Q: The target is a DUF1851 domain-containing protein from Gammaproteobacteria: MKITWRELAIDISEESPDEILKEWRWLIPSGLSLRMVSALGDAFLENELGEIYWLDTGSAEISKIAASRAEFDTLRQTTNHADQWFSPMLVGDLLSSGKGLSHRECFSYKIPLTLGGSFSPENFKPTSVAVHFNTLGQIQKQVRDLPIGTKISSVKLGV

The starting nanobody is: QVQLVESGGGLVQPGGSLRLSCAASGFPFRKYNMTWVRQAPGKGPEWIATIGVKVIILYADSTKGRFTISRDNAKNTLYLQMTSLKPEDTALYYCARVGGDVYDLGYYDYRGPGTQVTVSS

In silico complex, binder last:
Amino acid sequence: MKITWRELAIDISEESPDEILKEWRWLIPSGLSLRMVSALGDAFLENELGEIYWLDTGSAEISKIAASRAEFDTLRQTTNHADQWFSPMLVGDLLSSGKGLSHRECFSYKIPLTLGGSFSPENFKPTSVAVHFNTLGQIQKQVRDLPIGTKISSVKLGV
Amino acid sequence: QVQLVESGGGLVQPGGSLRLSCAASGFPFRKYNMTWVRQAPGKGPEWIATIGVKVIILYADSTKGRFTISRDNAKNTLYLQMTSLKPEDTALYYCARVGGDVYDLGYYDYRGPGTQVTVSS
């Protein structure tokens, strides 16, 4: 399976960062700009100090992962960090199963991970990057407020 | 390479408590549903509990109310707090990565070698 950065990252040159991130402001610290979007619909953000943050849209978590752009570029070339942030094996499985991405698409969840969906090829579908970020941002905001052990059948989501 | 390593088992008297840990590595732990399964000598595997990525937690009837599953994503660690232990809880306990959605009870694609729990006077 031949997976390169061409398959692991989405061309975001035509995306408006403000439109992509608008439904995530409840989680994202202020002052972050969009640097990269992964094939699985995560975002990598940069602050004014050059620090890099990973917005994990599947788990609804954000974390600082590098002190600089240069460090981020170095770390993502290592097997451990590539596996953690970009999941090359999963992306390869999706592409091998015939789930190709069109222009401005990423793989998005059929069932969000926070609602019990699996991190496996059968739980992904090609989806517009804008739709992916906006829909999950709204869903994950509503899930954030649910108590541990909430029955999913009783959850009403406004999207 | 996916690795799961359990610890915290041992010999305990009836009514006692133990806390099991499972150290995970080689995969993005926080993205996966995780489960505990036990196997007593001469018996098939028994599902105990599953924890989802965020809010979903499921327990088998046999251990509900006595066992608590939890996770710490910052430490890539899964836990099982066991209380009010009974001789029938004696088994090899192992953690596993769920192979499907959170409701696919007993379906997993990787497991650890397990840690022995023995409840005996």

A: Every structure and binding outcome here is predicted from a modelled interface rather than measured.

Q: The first step changes the binder by Y32R, G100N and Y103K. Is this variant affinity-enhancing, affinity-reducing or neutral?

A: Strongly affinity-reducing, by prediction. Beforehand, Y32 rests against target F119, while G100 and Y103 graze target S118 and I152. The variant cannot be placed reliably, so no single substitution can be blamed.

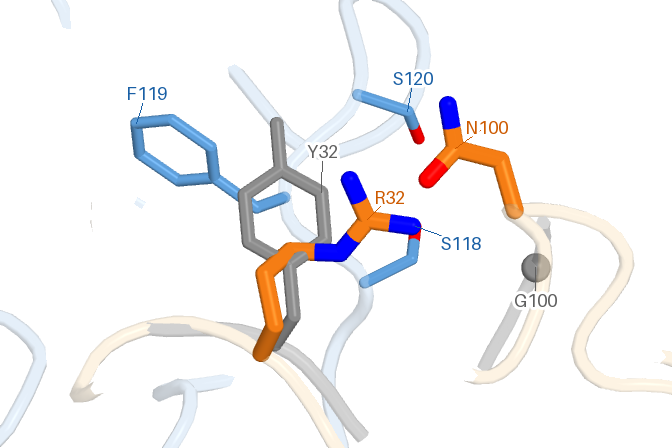
G100N and Y32R, with old side chains gray, new ones orange and target S118, F119 and S120 blue. Only one of the repeated predictions is pictured each time, with dashes for its possible hydrogen bonds; only those that persist from model to model count as bonds in the text.

Q: Does V53P weaken binding?

A: Yes, predicted binding falls sharply. This CDR2 valine sits against target S59, L113 and T114, and proline leaves no dependable binding model. Its rigid ring may distort the loop.

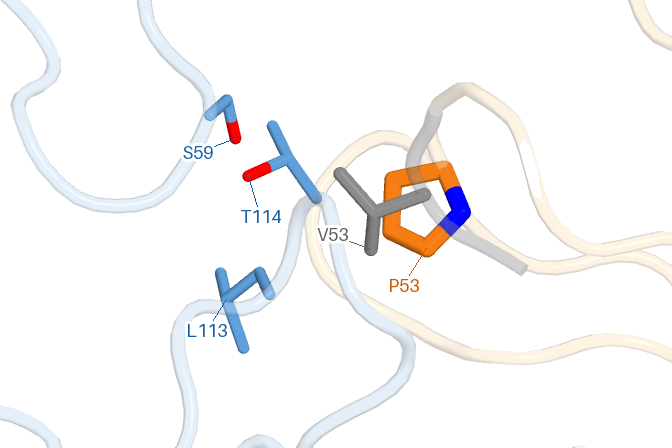
V53P beside target S59, L113 and T114.

Q: Are I56E, Y103Q and L105P together expected to enhance or reduce affinity?

A: They are expected to enhance it, giving the best design so far. In CDR2, E56 keeps isoleucine's contact with target I152 but loses L115. In CDR3, Q103 gives up a faint touch on target I152, position 105 makes no lasting contact either way, and D101 eases off target G117. These contacts don't explain the gain.

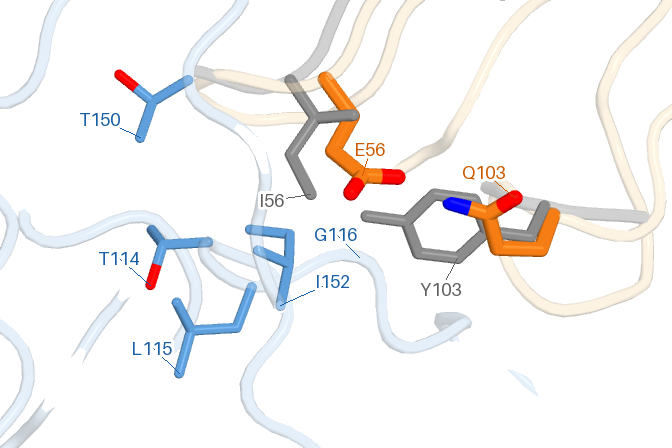
I56E and Y103Q near target L115, G116 and I152.

Q: With G26M, P28A and K54G added, is binding better, worse or the same?

A: Predicted to be better, so all three stay. In CDR1, G26 only skims target D83, whereas M26 lies against T79 and N80, with a backbone hydrogen bond to N80. A28 keeps proline's contact with target Q84. G54 gives up lysine's packing against target T114, V143 and R144, and its hydrogen bond to R144's backbone.

Elsewhere, some packing shifts, and binder R30 and E56 gain hydrogen bonds to target S63 and the I152 backbone, respectively. Methionine's reach onto a target helix may help, but its effect isn't isolated.

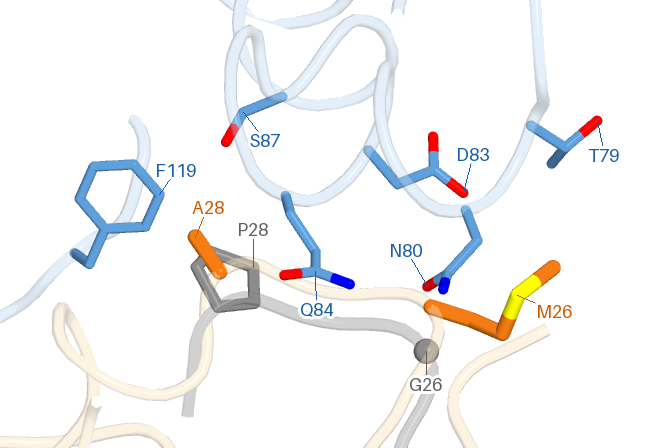
P28A and G26M near target T79, N80, D83 and Q84.

Q: Is the effect of E56I on affinity enhancing, neutral or detrimental?

A: Detrimental in the model, so E56 stays. Glutamate contacts target K151 and I152 and hydrogen-bonds to the I152 backbone. Isoleucine lies against target L115 and I152 without that bond. A polar side chain seems to suit this spot better, even though the variant gains contact between binder V102 and target G116.

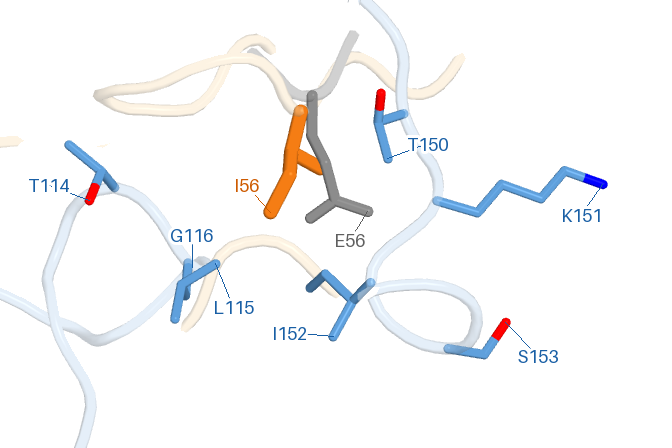
E56I beside target L115, K151 and I152.

Q: How would you classify Y32F: affinity-enhancing, affinity-reducing or neutral?

A: Neutral, as computed, and Y32 remains. Both rings rest against target F119, suggesting that tyrosine's hydroxyl adds little.

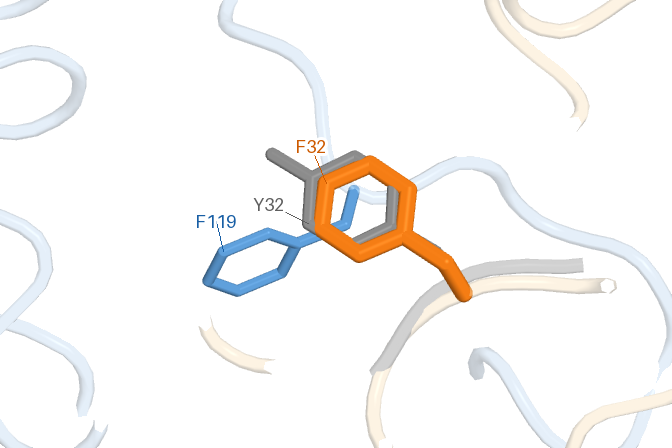
Y32F beside target F119.

Q: Does K31Y weaken binding?

A: Yes, it is predicted to weaken it greatly. K31 in CDR1 forms salt bridges with target D42 and D56 while lying against L113 and F119. Tyrosine keeps that packing and hydrogen-bonds to both aspartates, but lacks the positive charge they probably favor. Binder R30 also loses its contacts with target S59 and S63.

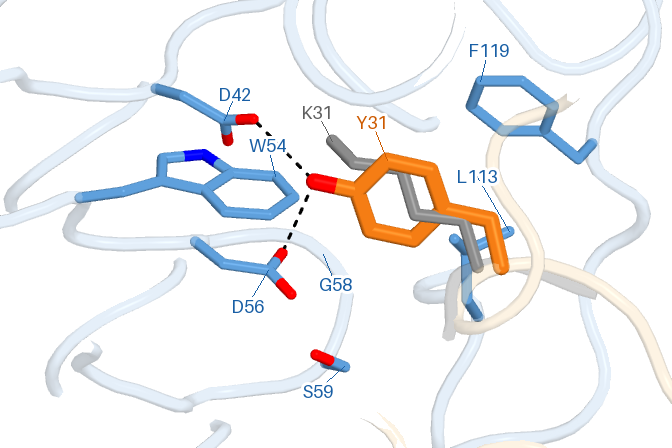
K31Y among target D42, D56, L113 and F119.

Q: Is K31H expected to be affinity-enhancing or affinity-reducing?

A: Expected to be reducing, so K31 stays. Histidine preserves the packing, but a hydrogen bond to target D56 replaces the salt bridges. Shorter and mostly uncharged, it likely serves the acidic pair less well.

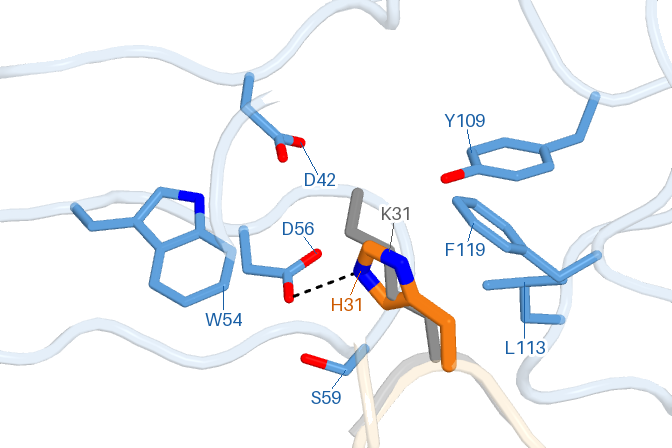
K31H among target D42, D56, L113 and F119.

Q: Is V53K better, worse or the same for binding, compared with the best design so far?

A: Far worse, by prediction. Valine contacts target S59 and L113, while the lysine variant finds no convincing placement. A long, charged side chain may fit poorly beside that leucine.

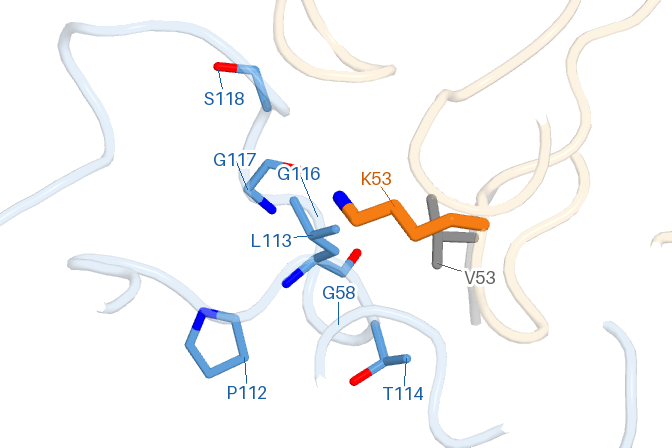
V53K, laid onto the earlier design's pose, near target G58, L113 and T114.

Q: Is the combined effect of A28R, V53I and V55L enhancing, neutral or detrimental?

A: Severely detrimental to modelled affinity. Beforehand, A28 meets target Q84, V53 meets target S59 and L113, and V55 lies along the target's L146 to T150 loop, bonded backbone to backbone with G149. All three side chains grow, so crowding is plausible, but there is no reliable structure to show it.

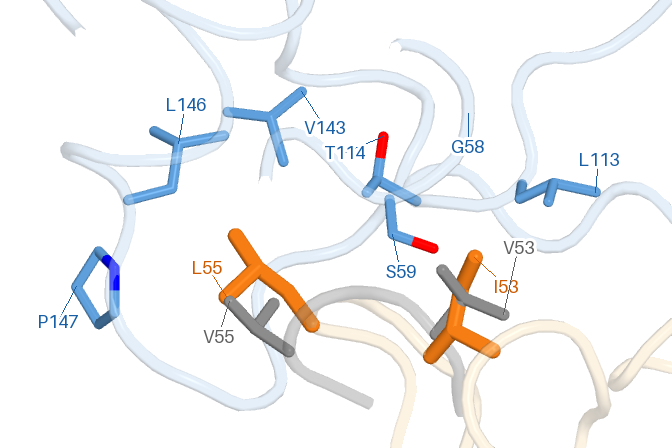
V55L and V53I near target S59, L113, L146 and P147.

Q: Is a variant with Y32N, V53I and G54R affinity-enhancing, affinity-reducing or neutral?

A: Predicted to be affinity-reducing, so it is dropped. N32 still meets target F119, and I53 adds target T114 to valine's contacts. Where glycine hardly touches, R54 reaches target T114 and V143 and hydrogen-bonds to the A60 backbone. The added contacts don't account for the loss.

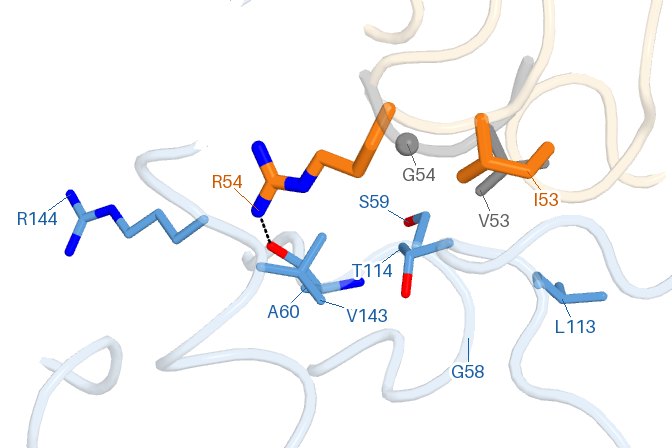
V53I and G54R near target S59, A60, T114 and V143.

Q: Does D101G weaken binding?

A: No, it strengthens predicted binding and is carried forward. Either residue only brushes the target loop around G116 and S118, but neighboring binder V102 now settles against G116 with a hydrogen bond between backbones. Glycine's flexibility, or the removal of charge, may let CDR3 sit closer.

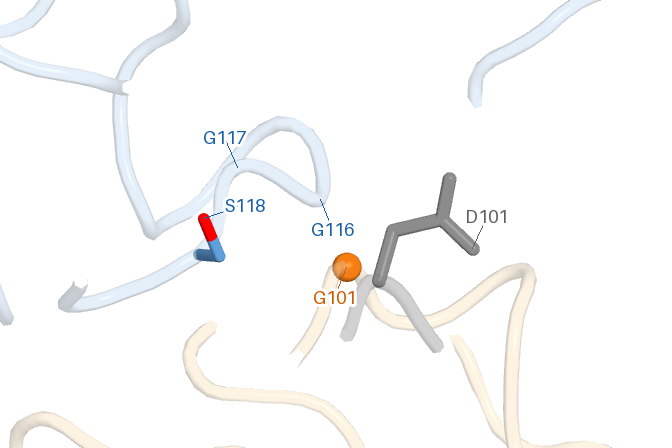
D101G beside target G116, G117 and S118.

Q: Is Y32R alone expected to enhance or reduce affinity?

A: Expected to do neither, so Y32 is kept. Arginine rests against target F119 as tyrosine does. This suggests that the first step's loss involves G100N, Y103K or the combination, although the surrounding design now differs.

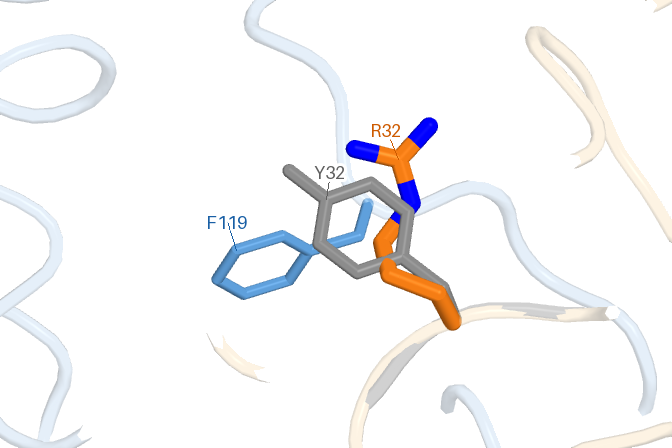
Y32R beside target F119.

Q: With F27N, V53L and G100A, is binding better, worse or the same?

A: Computed to be far worse. Before the change, F27 grazes target D83 and Q84, V53 sits against target S59 and L113, and G100 skims target S118. The variant has no trustworthy placement. Earlier losses make position 53 a suspect, but this step doesn't isolate it.

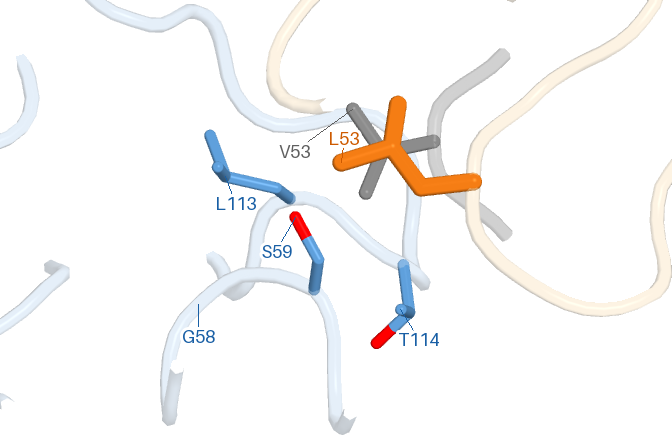
V53L beside target G58, S59, L113 and T114.

Q: How do R30P, Y32W and N33D affect affinity: enhancing, neutral or detrimental?

A: Heavily detrimental, the prediction says. R30 lies against target W54, D56 and S59, with a salt bridge to E61 and a hydrogen bond to S63. Y32 meets target F119, and N33 brushes target G116 and G117. No reliable complex emerges for the variant. Proline cannot supply arginine's polar contacts, though any of the substitutions may contribute.

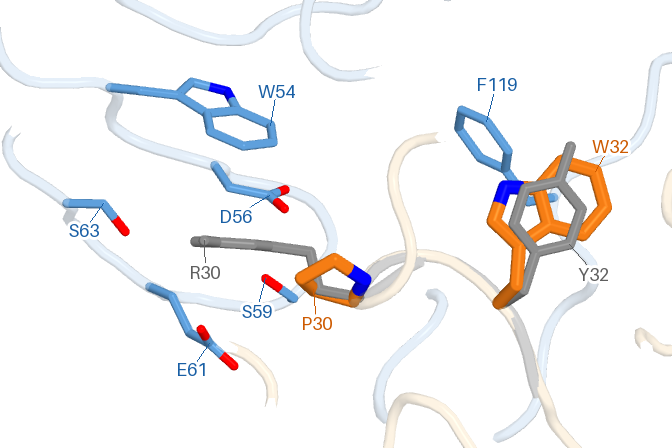
R30P and Y32W, laid onto the earlier design's pose, near target W54, E61, S63 and F119.

Q: Which design is best overall?

A: The one carrying G26M, P28A, K54G, I56E, D101G, Y103Q and L105P. It is predicted to bind far better than the start, with a confidently modelled interface.

Its sequence is: QVQLVESGGGLVQPGGSLRLSCAASMFAFRKYNMTWVRQAPGKGPEWIATIGVGVEILYADSTKGRFTISRDNAKNTLYLQMTSLKPEDTALYYCARVGGGVQDPGYYDYRGPGTQVTVSS

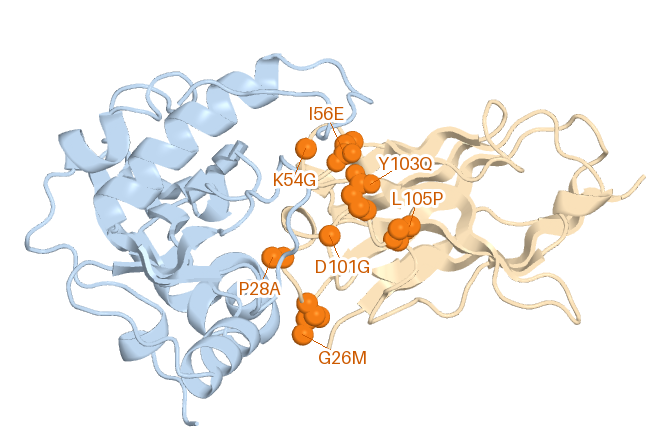
The final complex, with the target pale blue, the binder pale orange and side chains that differ from the start as orange spheres.

Q: What does this target want from a binder?

A: The predictions favor positive charge in CDR1, with K31 facing target D42 and D56, and R30 facing target E61, which also hydrogen-bonds to the binder's framework N73. Binder position 32 is tolerant: tyrosine, phenylalanine and arginine fare alike against target F119. M26 adds contact with target T79 and N80, though it is favored only as part of a group.

In CDR2, they favor compact V53 against target S59 and L113, V55 along the target loop around G149, and polar E56 at the target's I152 backbone. In CDR3, G101 appears to help V102 meet target G116.

They argue against removing the charge at binder position 31 and against replacing V53, since every variant that does either is predicted to bind worse.